Client: My target is a plasmid stabilization protein from Pseudomonadota: MNYEFLPEAEAEYLEAIRFYQDKQNRLGALLIDDFERAVNLIVQKPETWRMVHPAGVRRIGLSHFPYSVFYRNSAGRILITAFAHHRRRPGYWLSRV

The starting nanobody is: EVQLVESGGGLVQAGGSLRLSCAASGFTVSGKYMTWYRQAPGKEREWVAAIKNGGSTNYADSVKGRFTISRDNSKNTVYLQMNSLKPEDTAVYYCNVILRPNGKRYGSYWGQGTQVTVSS

Predicted starting complex, target first:
């Protein structure tokens, strides 16, 4: 297993999948594909993406959906701390750090 | 193998009640994001109710106050209690789970559905 979610971040991701799946089954699958592409990049080069908090939180945006993945690299393990729609208030996830 | 089997559908008069069951195998329902959908003839599939991985629930406006989603971890089953049924609730009801089997990528898995028919 190359990455883990905080429970709050997993809830955000699952709700996003449901939202697009409600529109069309293909959109849910495409969101999953876009997320998996982003996560694979994180796992391959975890220190490449922009650090956005001194606790080591970094951010990568999805290519095709208006979401960003916030994560930390903790002892070689990627922990996703938020799956955030771009319209969310910046830093809303700070209590999770 | 992830499997979902819906049951408990049937014919019921308007104003009546039914409880649908979604029996899960290949995963545990505890902590999973599980959803009921329905599809009436000639209509698109629509979302009905969800129980989230944290346990909170949410409902479509058309069923809010009448339907209740719940889970029983000891039976590995999710329920949809449907009260005050109306003819417009007539549909095939589907159970859905979004999960990450064996640490792989997330996927969306569906049951085969159970028919609910509400007579006027």
């Amino acid at each position: 297993m190359n990455y883990e979610f905080l429970p709050e971040a997993e809830a955000e991701y699952l709700e996003a999948i449901r939202f697009y799946q409600d529109k069309q089954n293909r959109l849910g699958a495409l969101l999953i594909d876009d997320f998996e592409r982003a996560v694979n990049l994180i796992v391959q080069k975890p220190e490449t993406w922009r650090m956005v908090h001194p606790a080591g939180v970094r951010r990568i945006g999805l290519s095709h959906f208006p979401y960003s993945v916030f994560y930390r690299n903790s002892a070689g393990r990627i922990l996703i701390t938020a799956f955030a729609h771009h319209r969310r208030r910046p830093g809303y996830w700070l209590s999770r750090v | 193998e992830v499997q979902l089997v819906e049951s408990g559908g049937g014919l019921v008069q308007a104003g009546g009640s039914l409880r649908l069951s979604c029996a899960a195998s290949g995963f545990t329902v505890s902590g999973k994001y599980m959803t009921w959908y329905r599809q009436a003839p000639g209509k698109e599939r629509e979302w009905v109710a969800a129980i989230k991985n944290g346990g909170s629930t949410n409902y479509a406006d058309s069923v809010k106050g009448r339907f209740t989603i719940s889970r029983d971890n000891s039976k590995n089953t999710v329920y949809l209690q449907m009260n005050s049924l109306k003819p417009e609730d007539t549909a095939v009801y589907y159970c859905n789970v979004i999960l990450r089997p064996n640490g792989k990528r997330y996927g969306s898995y569906w049951g085969q559905g159970t028919q609910v028919t509400v007579s006027s």

Where does it sit?

Consultant: On a mostly helical face running from target Glu10 to Glu36, plus strand residues Tyr3 and Phe5. Numbering is sequential along each chain, not an antibody scheme. All structures and binding changes here are computed, not measured. Each step is compared with the incumbent, the best design so far.

Client: Binder Tyr33, in CDR1, touches target Leu14, Glu15 and Arg18; nearby Thr35 grazes Arg18; Ser108, in CDR3, hydrogen-bonds to Gln21. Tell me what Tyr33Lys + Thr35Asn + Ser108Leu does to affinity.

Consultant: Raises it, by prediction, so this becomes the incumbent. Lys33 makes no steady contact and Asn35 still grazes Arg18, while Leu108 rests against target Ile17, Gln21, Gly28, Ala29 and Ile32. Covering that largely nonpolar patch may help, though no edit is isolated.

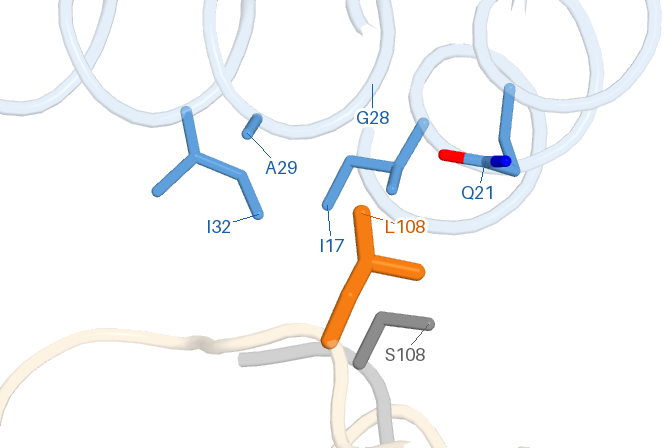
Ser108Leu beside target Ile17, Gln21 and Ile32, with the old side chain gray, the new orange and target residues blue. Dashes in these pictures mark polar contacts in a single prediction; some don't hold up in repeat predictions, and the text doesn't count them.

Client: In CDR3, Ile98 touches target Ile17 and Arg18, Arg105 salt-bridges Asp33 and leans on Glu36, and Leu108 covers that patch. Is Ile98Thr + Arg105Lys + Leu108Trp predicted to bind more strongly?

Consultant: No, far more weakly, with no reliable pose. Tryptophan may crowd the patch, but any of the three could be responsible.

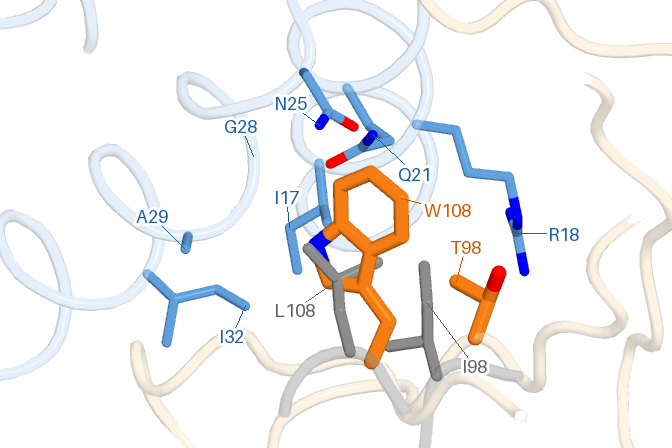
Leu108Trp and Ile98Thr, overlaid on the incumbent's pose, near target Ile17 and Ile32.

Client: Arg105 pairs with target Asp33, and binder Gly107 brushes Ile32. Does Arg105Asn + Gly107Asp hurt binding?

Consultant: Yes, predicted binding drops sharply and the placement becomes uncertain. Removing a positive charge and adding a negative one probably suits this acidic stretch poorly.

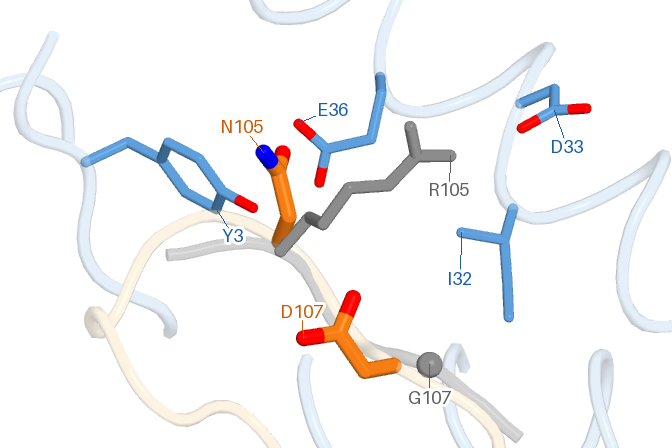
Arg105Asn and Gly107Asp, overlaid on the incumbent's pose, near target Asp33 and Glu36.

Client: Ile98 lies against target Ile17 and Arg18. What does Ile98Val alone do to affinity?

Consultant: Lowers it greatly in the model, leaving no trustworthy pose. Valine is just one carbon smaller, and the contacts don't explain so large a change.

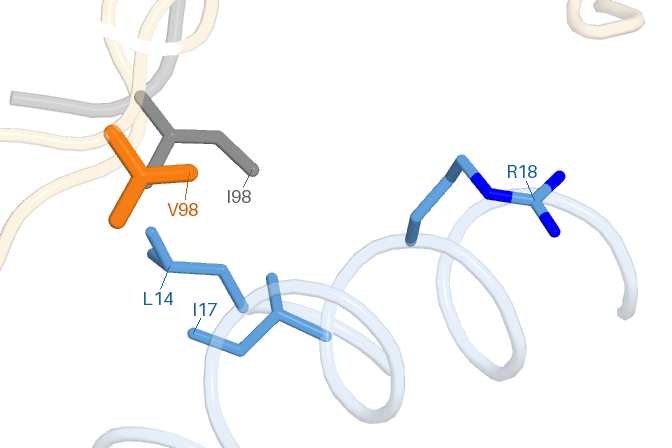
Ile98Val beside target Leu14, Ile17 and Arg18.

Client: CDR3's Arg100 lies on target Tyr3 and hydrogen-bonds to its backbone. Tyr106 touches Phe5, Tyr13 and Leu14 and hydrogen-bonds to Glu10. Arg105 holds Asp33. Is Arg100Leu + Arg105Leu + Tyr106His predicted to bind better?

Consultant: No, much worse, without a settled pose. Two positive charges disappear and a ring shrinks together, so the blame can't be divided.

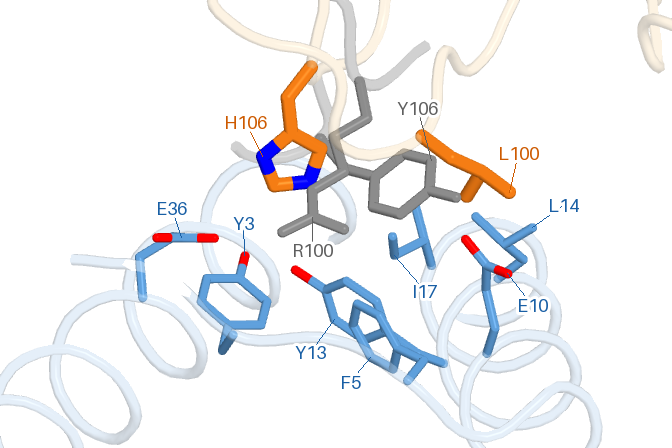
Tyr106His and Arg100Leu, overlaid on the incumbent's pose, near target Tyr3, Phe5 and Tyr13.

Client: Does Arg100Lys alone, at that contact with target Tyr3, hurt binding?

Consultant: Yes, the prediction is weaker. Lys100 salt-bridges target Glu10 instead of holding Tyr3, and binder Tyr106 loses Phe5. Charge alone seems insufficient; arginine's flat, hydrogen-bonding tip probably suits Tyr3 better.

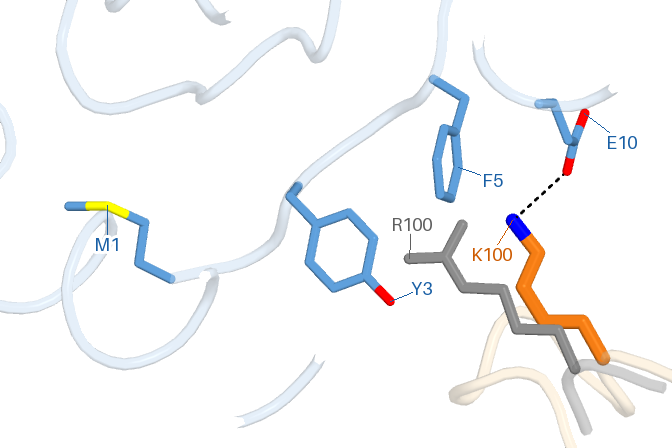
Arg100Lys beside target Tyr3, Phe5 and Glu10.

Client: Asn53, in CDR2, now has no steady contact, and Ile98 touches target Ile17 and Arg18. Tell me what Asn53Thr + Ile98Val does to affinity.

Consultant: Raises it in the model, giving a new incumbent. Val98 meets target Leu14 and Ile17. Binder Lys33 gains Leu14 and a salt bridge to Glu15, and framework Glu44 reaches Asn25, though Tyr37 and Tyr106 shed some contacts. Since valine alone fared badly, Thr53 seems to matter, yet it has no steady contact to explain why.

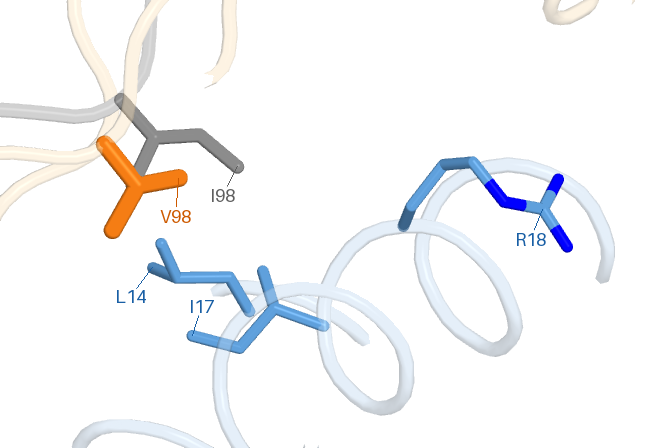
Ile98Val near target Leu14, Ile17 and Arg18.

Client: Gly107 only skims target Ile32. Is Gly107Asn predicted to bind more strongly?

Consultant: No, far more weakly, and no dependable pose emerges. There may be no room for a side chain, or the loop may need glycine's flexibility.

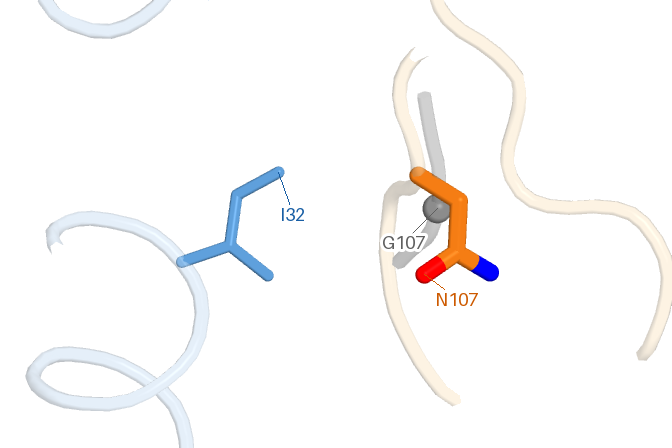
Gly107Asn beside target Ile32.

Client: Val98 touches target Leu14 and Ile17, and Arg105 pairs with Asp33. Tyr106 now sits among Phe5, Tyr13 and Phe35, hydrogen-bonding to Glu10 and, through backbone, Glu36. Does Val98Pro + Arg105Tyr + Tyr106Trp hurt?

Consultant: Yes, severely by prediction, with the pose in doubt. Proline could distort the loop, tyrosine cannot form the salt bridge, and tryptophan may be too large.

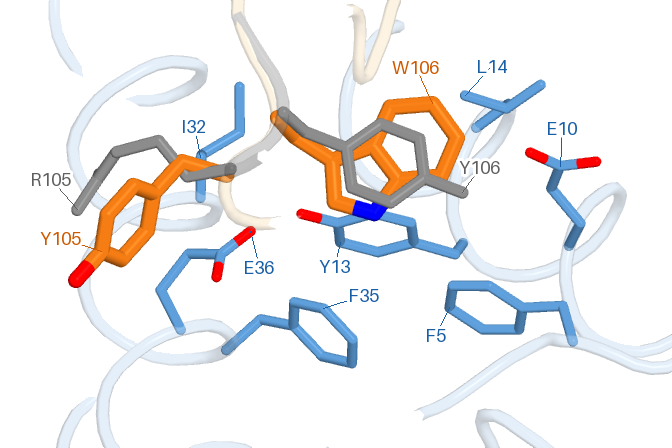
Tyr106Trp and Arg105Tyr, overlaid on the incumbent's pose, near target Tyr13, Phe35 and Glu36.

Client: Val98 and Tyr106 have those same partners, and Leu108 touches target Gly28, Ala29 and Ile32. What does Val98Ala + Tyr106His + Leu108Ile do to affinity?

Consultant: Lowers it steeply in the prediction, with no convincing placement. Shrinking two side chains and reshaping a third plausibly loosens the nonpolar fit.

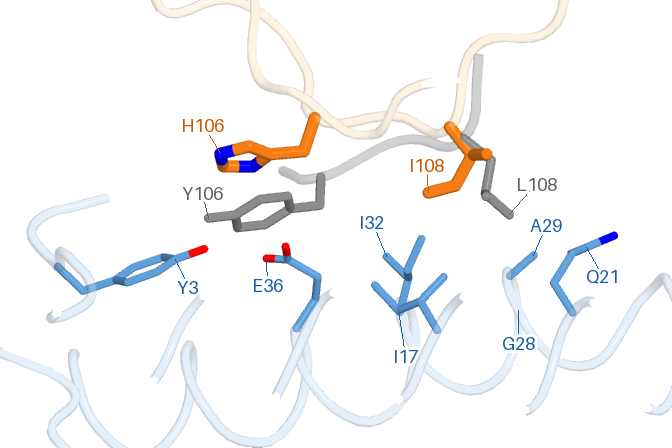
Tyr106His and Leu108Ile, overlaid on the incumbent's pose, near target Ile17, Ile32 and Glu36.

Client: Arg100 now hydrogen-bonds to both the side chain and backbone of target Tyr3. Is Arg100Ile predicted to bind more tightly?

Consultant: No, much more weakly, and the pose is unreliable. Isoleucine's side chain makes neither bond, which again suggests Tyr3 favors arginine.

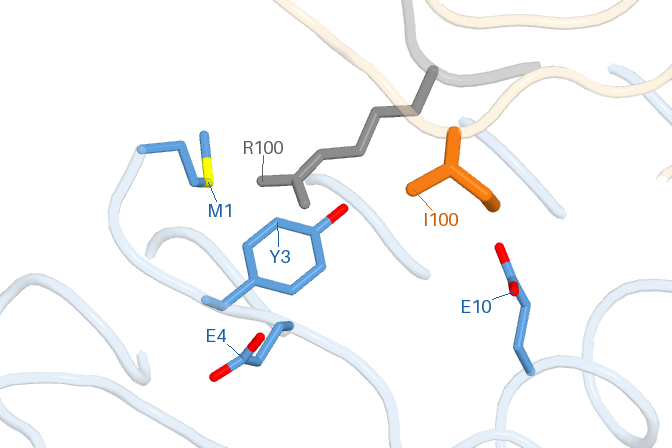
Arg100Ile, overlaid on the incumbent's pose, near target Tyr3 and Glu10.

Client: Lys33 pairs with target Glu15, touches Leu14 and sits near the like-charged Arg18. Val98 and Leu108 keep their nonpolar contacts. Does Lys33Tyr + Val98Ile + Leu108Glu hurt binding?

Consultant: Yes, computed binding falls. Tyr33 hydrogen-bonds to target Glu15, Ile98 extends to Arg18 and Gln21, and Glu108 hydrogen-bonds to Gln21 and the Ala29 backbone. However, binder Glu44 loses Asn25 and Arg100 loses one bond to Tyr3. Putting a charge on the nonpolar patch may cost more than the new bonds repay.

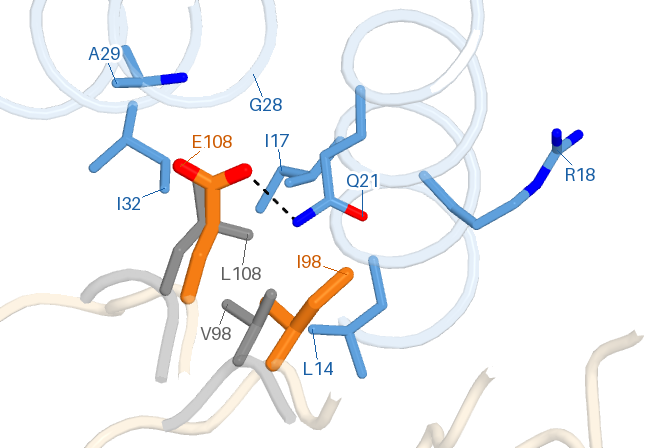
Leu108Glu and Val98Ile beside target Ile17, Gln21 and Ala29.

Client: Leu108 rests on target Gly28, Ala29 and Ile32. Tell me what Leu108Met does to affinity.

Consultant: Raises the predicted affinity, and this takes over as incumbent. Met108 keeps Gly28 and Ile32 and trades Ala29 for Gln21. Its flexible, unbranched chain probably follows the surface better.

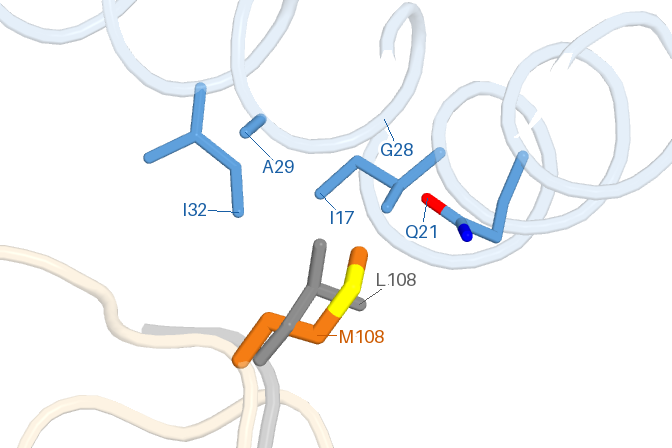
Leu108Met beside target Gln21, Gly28 and Ile32.

Client: Tyr106 sits among target Phe5, Tyr13 and Phe35 and hydrogen-bonds to Glu10. Is Tyr106Phe predicted to bind more strongly?

Consultant: No, it appears comparable, so tyrosine stays. Phe106 keeps the aromatic neighbors and the backbone bond to Glu36, losing only Glu10. The hydroxyl therefore seems dispensable.

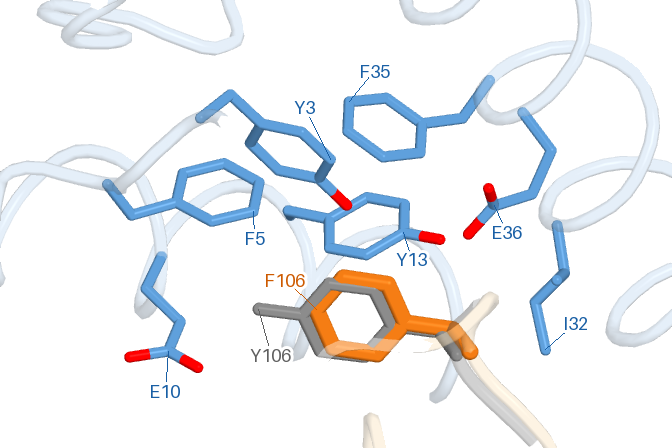
Tyr106Phe among target Phe5, Glu10, Tyr13 and Phe35.

Client: Lys33 pairs with target Glu15, Val98 touches Leu14 and Ile17, and CDR3's Gly103 has no steady partner. Does Lys33Ser + Val98Trp + Gly103Thr hurt binding?

Consultant: Yes, the model shows a large loss and no clear pose. Tryptophan may overfill valine's space, though the lost charge or a stiffer loop could contribute.

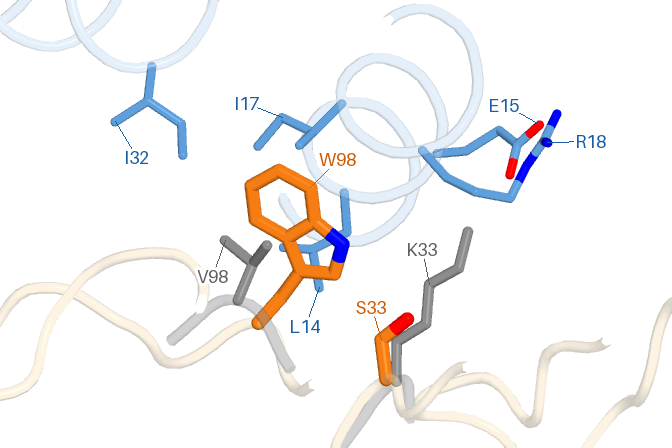
Val98Trp and Lys33Ser, overlaid on the incumbent's pose, near target Leu14, Glu15 and Ile17.

Client: With Val98 on target Leu14 and Ile17, and Arg100 on Tyr3, what does Val98Leu + Arg100Glu do to affinity?

Consultant: Lowers it drastically by prediction, leaving the placement doubtful. Reversing the charge near target Glu10 is a likely cause, but leucine isn't cleared.

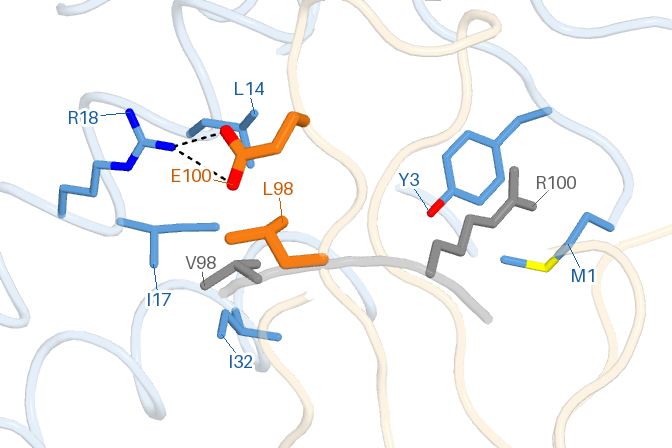
Val98Leu and Arg100Glu near target Tyr3, Leu14 and Ile17.

Client: Arg100 holds target Tyr3, and Tyr106 lies in the aromatic cluster. Is Arg100Lys + Tyr106Leu predicted to bind more strongly?

Consultant: No, far more weakly, with no credible pose. Lysine alone cost less on an earlier incumbent, hinting that losing the ring adds damage.

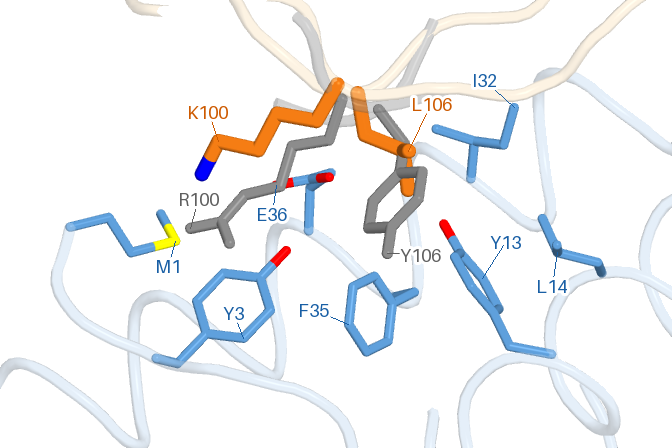
Tyr106Leu and Arg100Lys, overlaid on the incumbent's pose, near target Tyr3, Tyr13 and Phe35.

Client: Which design comes out best?

Consultant: The one carrying Tyr33Lys + Thr35Asn + Asn53Thr + Ile98Val + Ser108Met. It is predicted to bind far better than the start, with a confidently modelled interface.

Its sequence is: EVQLVESGGGLVQAGGSLRLSCAASGFTVSGKKMNWYRQAPGKEREWVAAIKTGGSTNYADSVKGRFTISRDNSKNTVYLQMNSLKPEDTAVYYCNVVLRPNGKRYGMYWGQGTQVTVSS

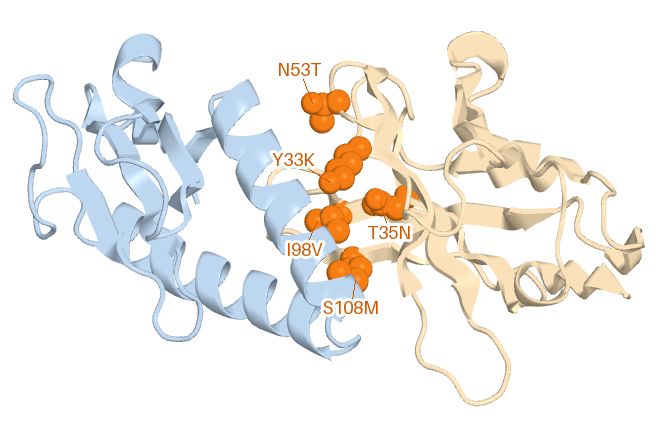
The whole final complex, target pale blue and binder pale orange, with side chains that differ from the start as orange spheres.

Client: So what does this target want from a binder?

Consultant: The predictions favor an interface led by CDR3: arginine at 100 against target Tyr3, tyrosine or phenylalanine at 106 among Phe5, Tyr13 and Phe35, glycine at 107, and a flexible nonpolar side chain at 108, preferably methionine, over Gly28 and Ile32. Valine at 98 suits Leu14 and Ile17, but was favored only alongside Thr53. Binder Arg105 pairs with Asp33 and Lys33 with Glu15, though neither was edited alone. Framework residues 37, 44, 45, 47 and 110 add support around target Arg18 to Asn25.

The predictions argue against replacing Arg100 or Gly107. Less certainly, since these edits came in combinations, they disfavor replacing Arg105, adding acidic residues to CDR3, and putting tryptophan at 98, 106 or 108.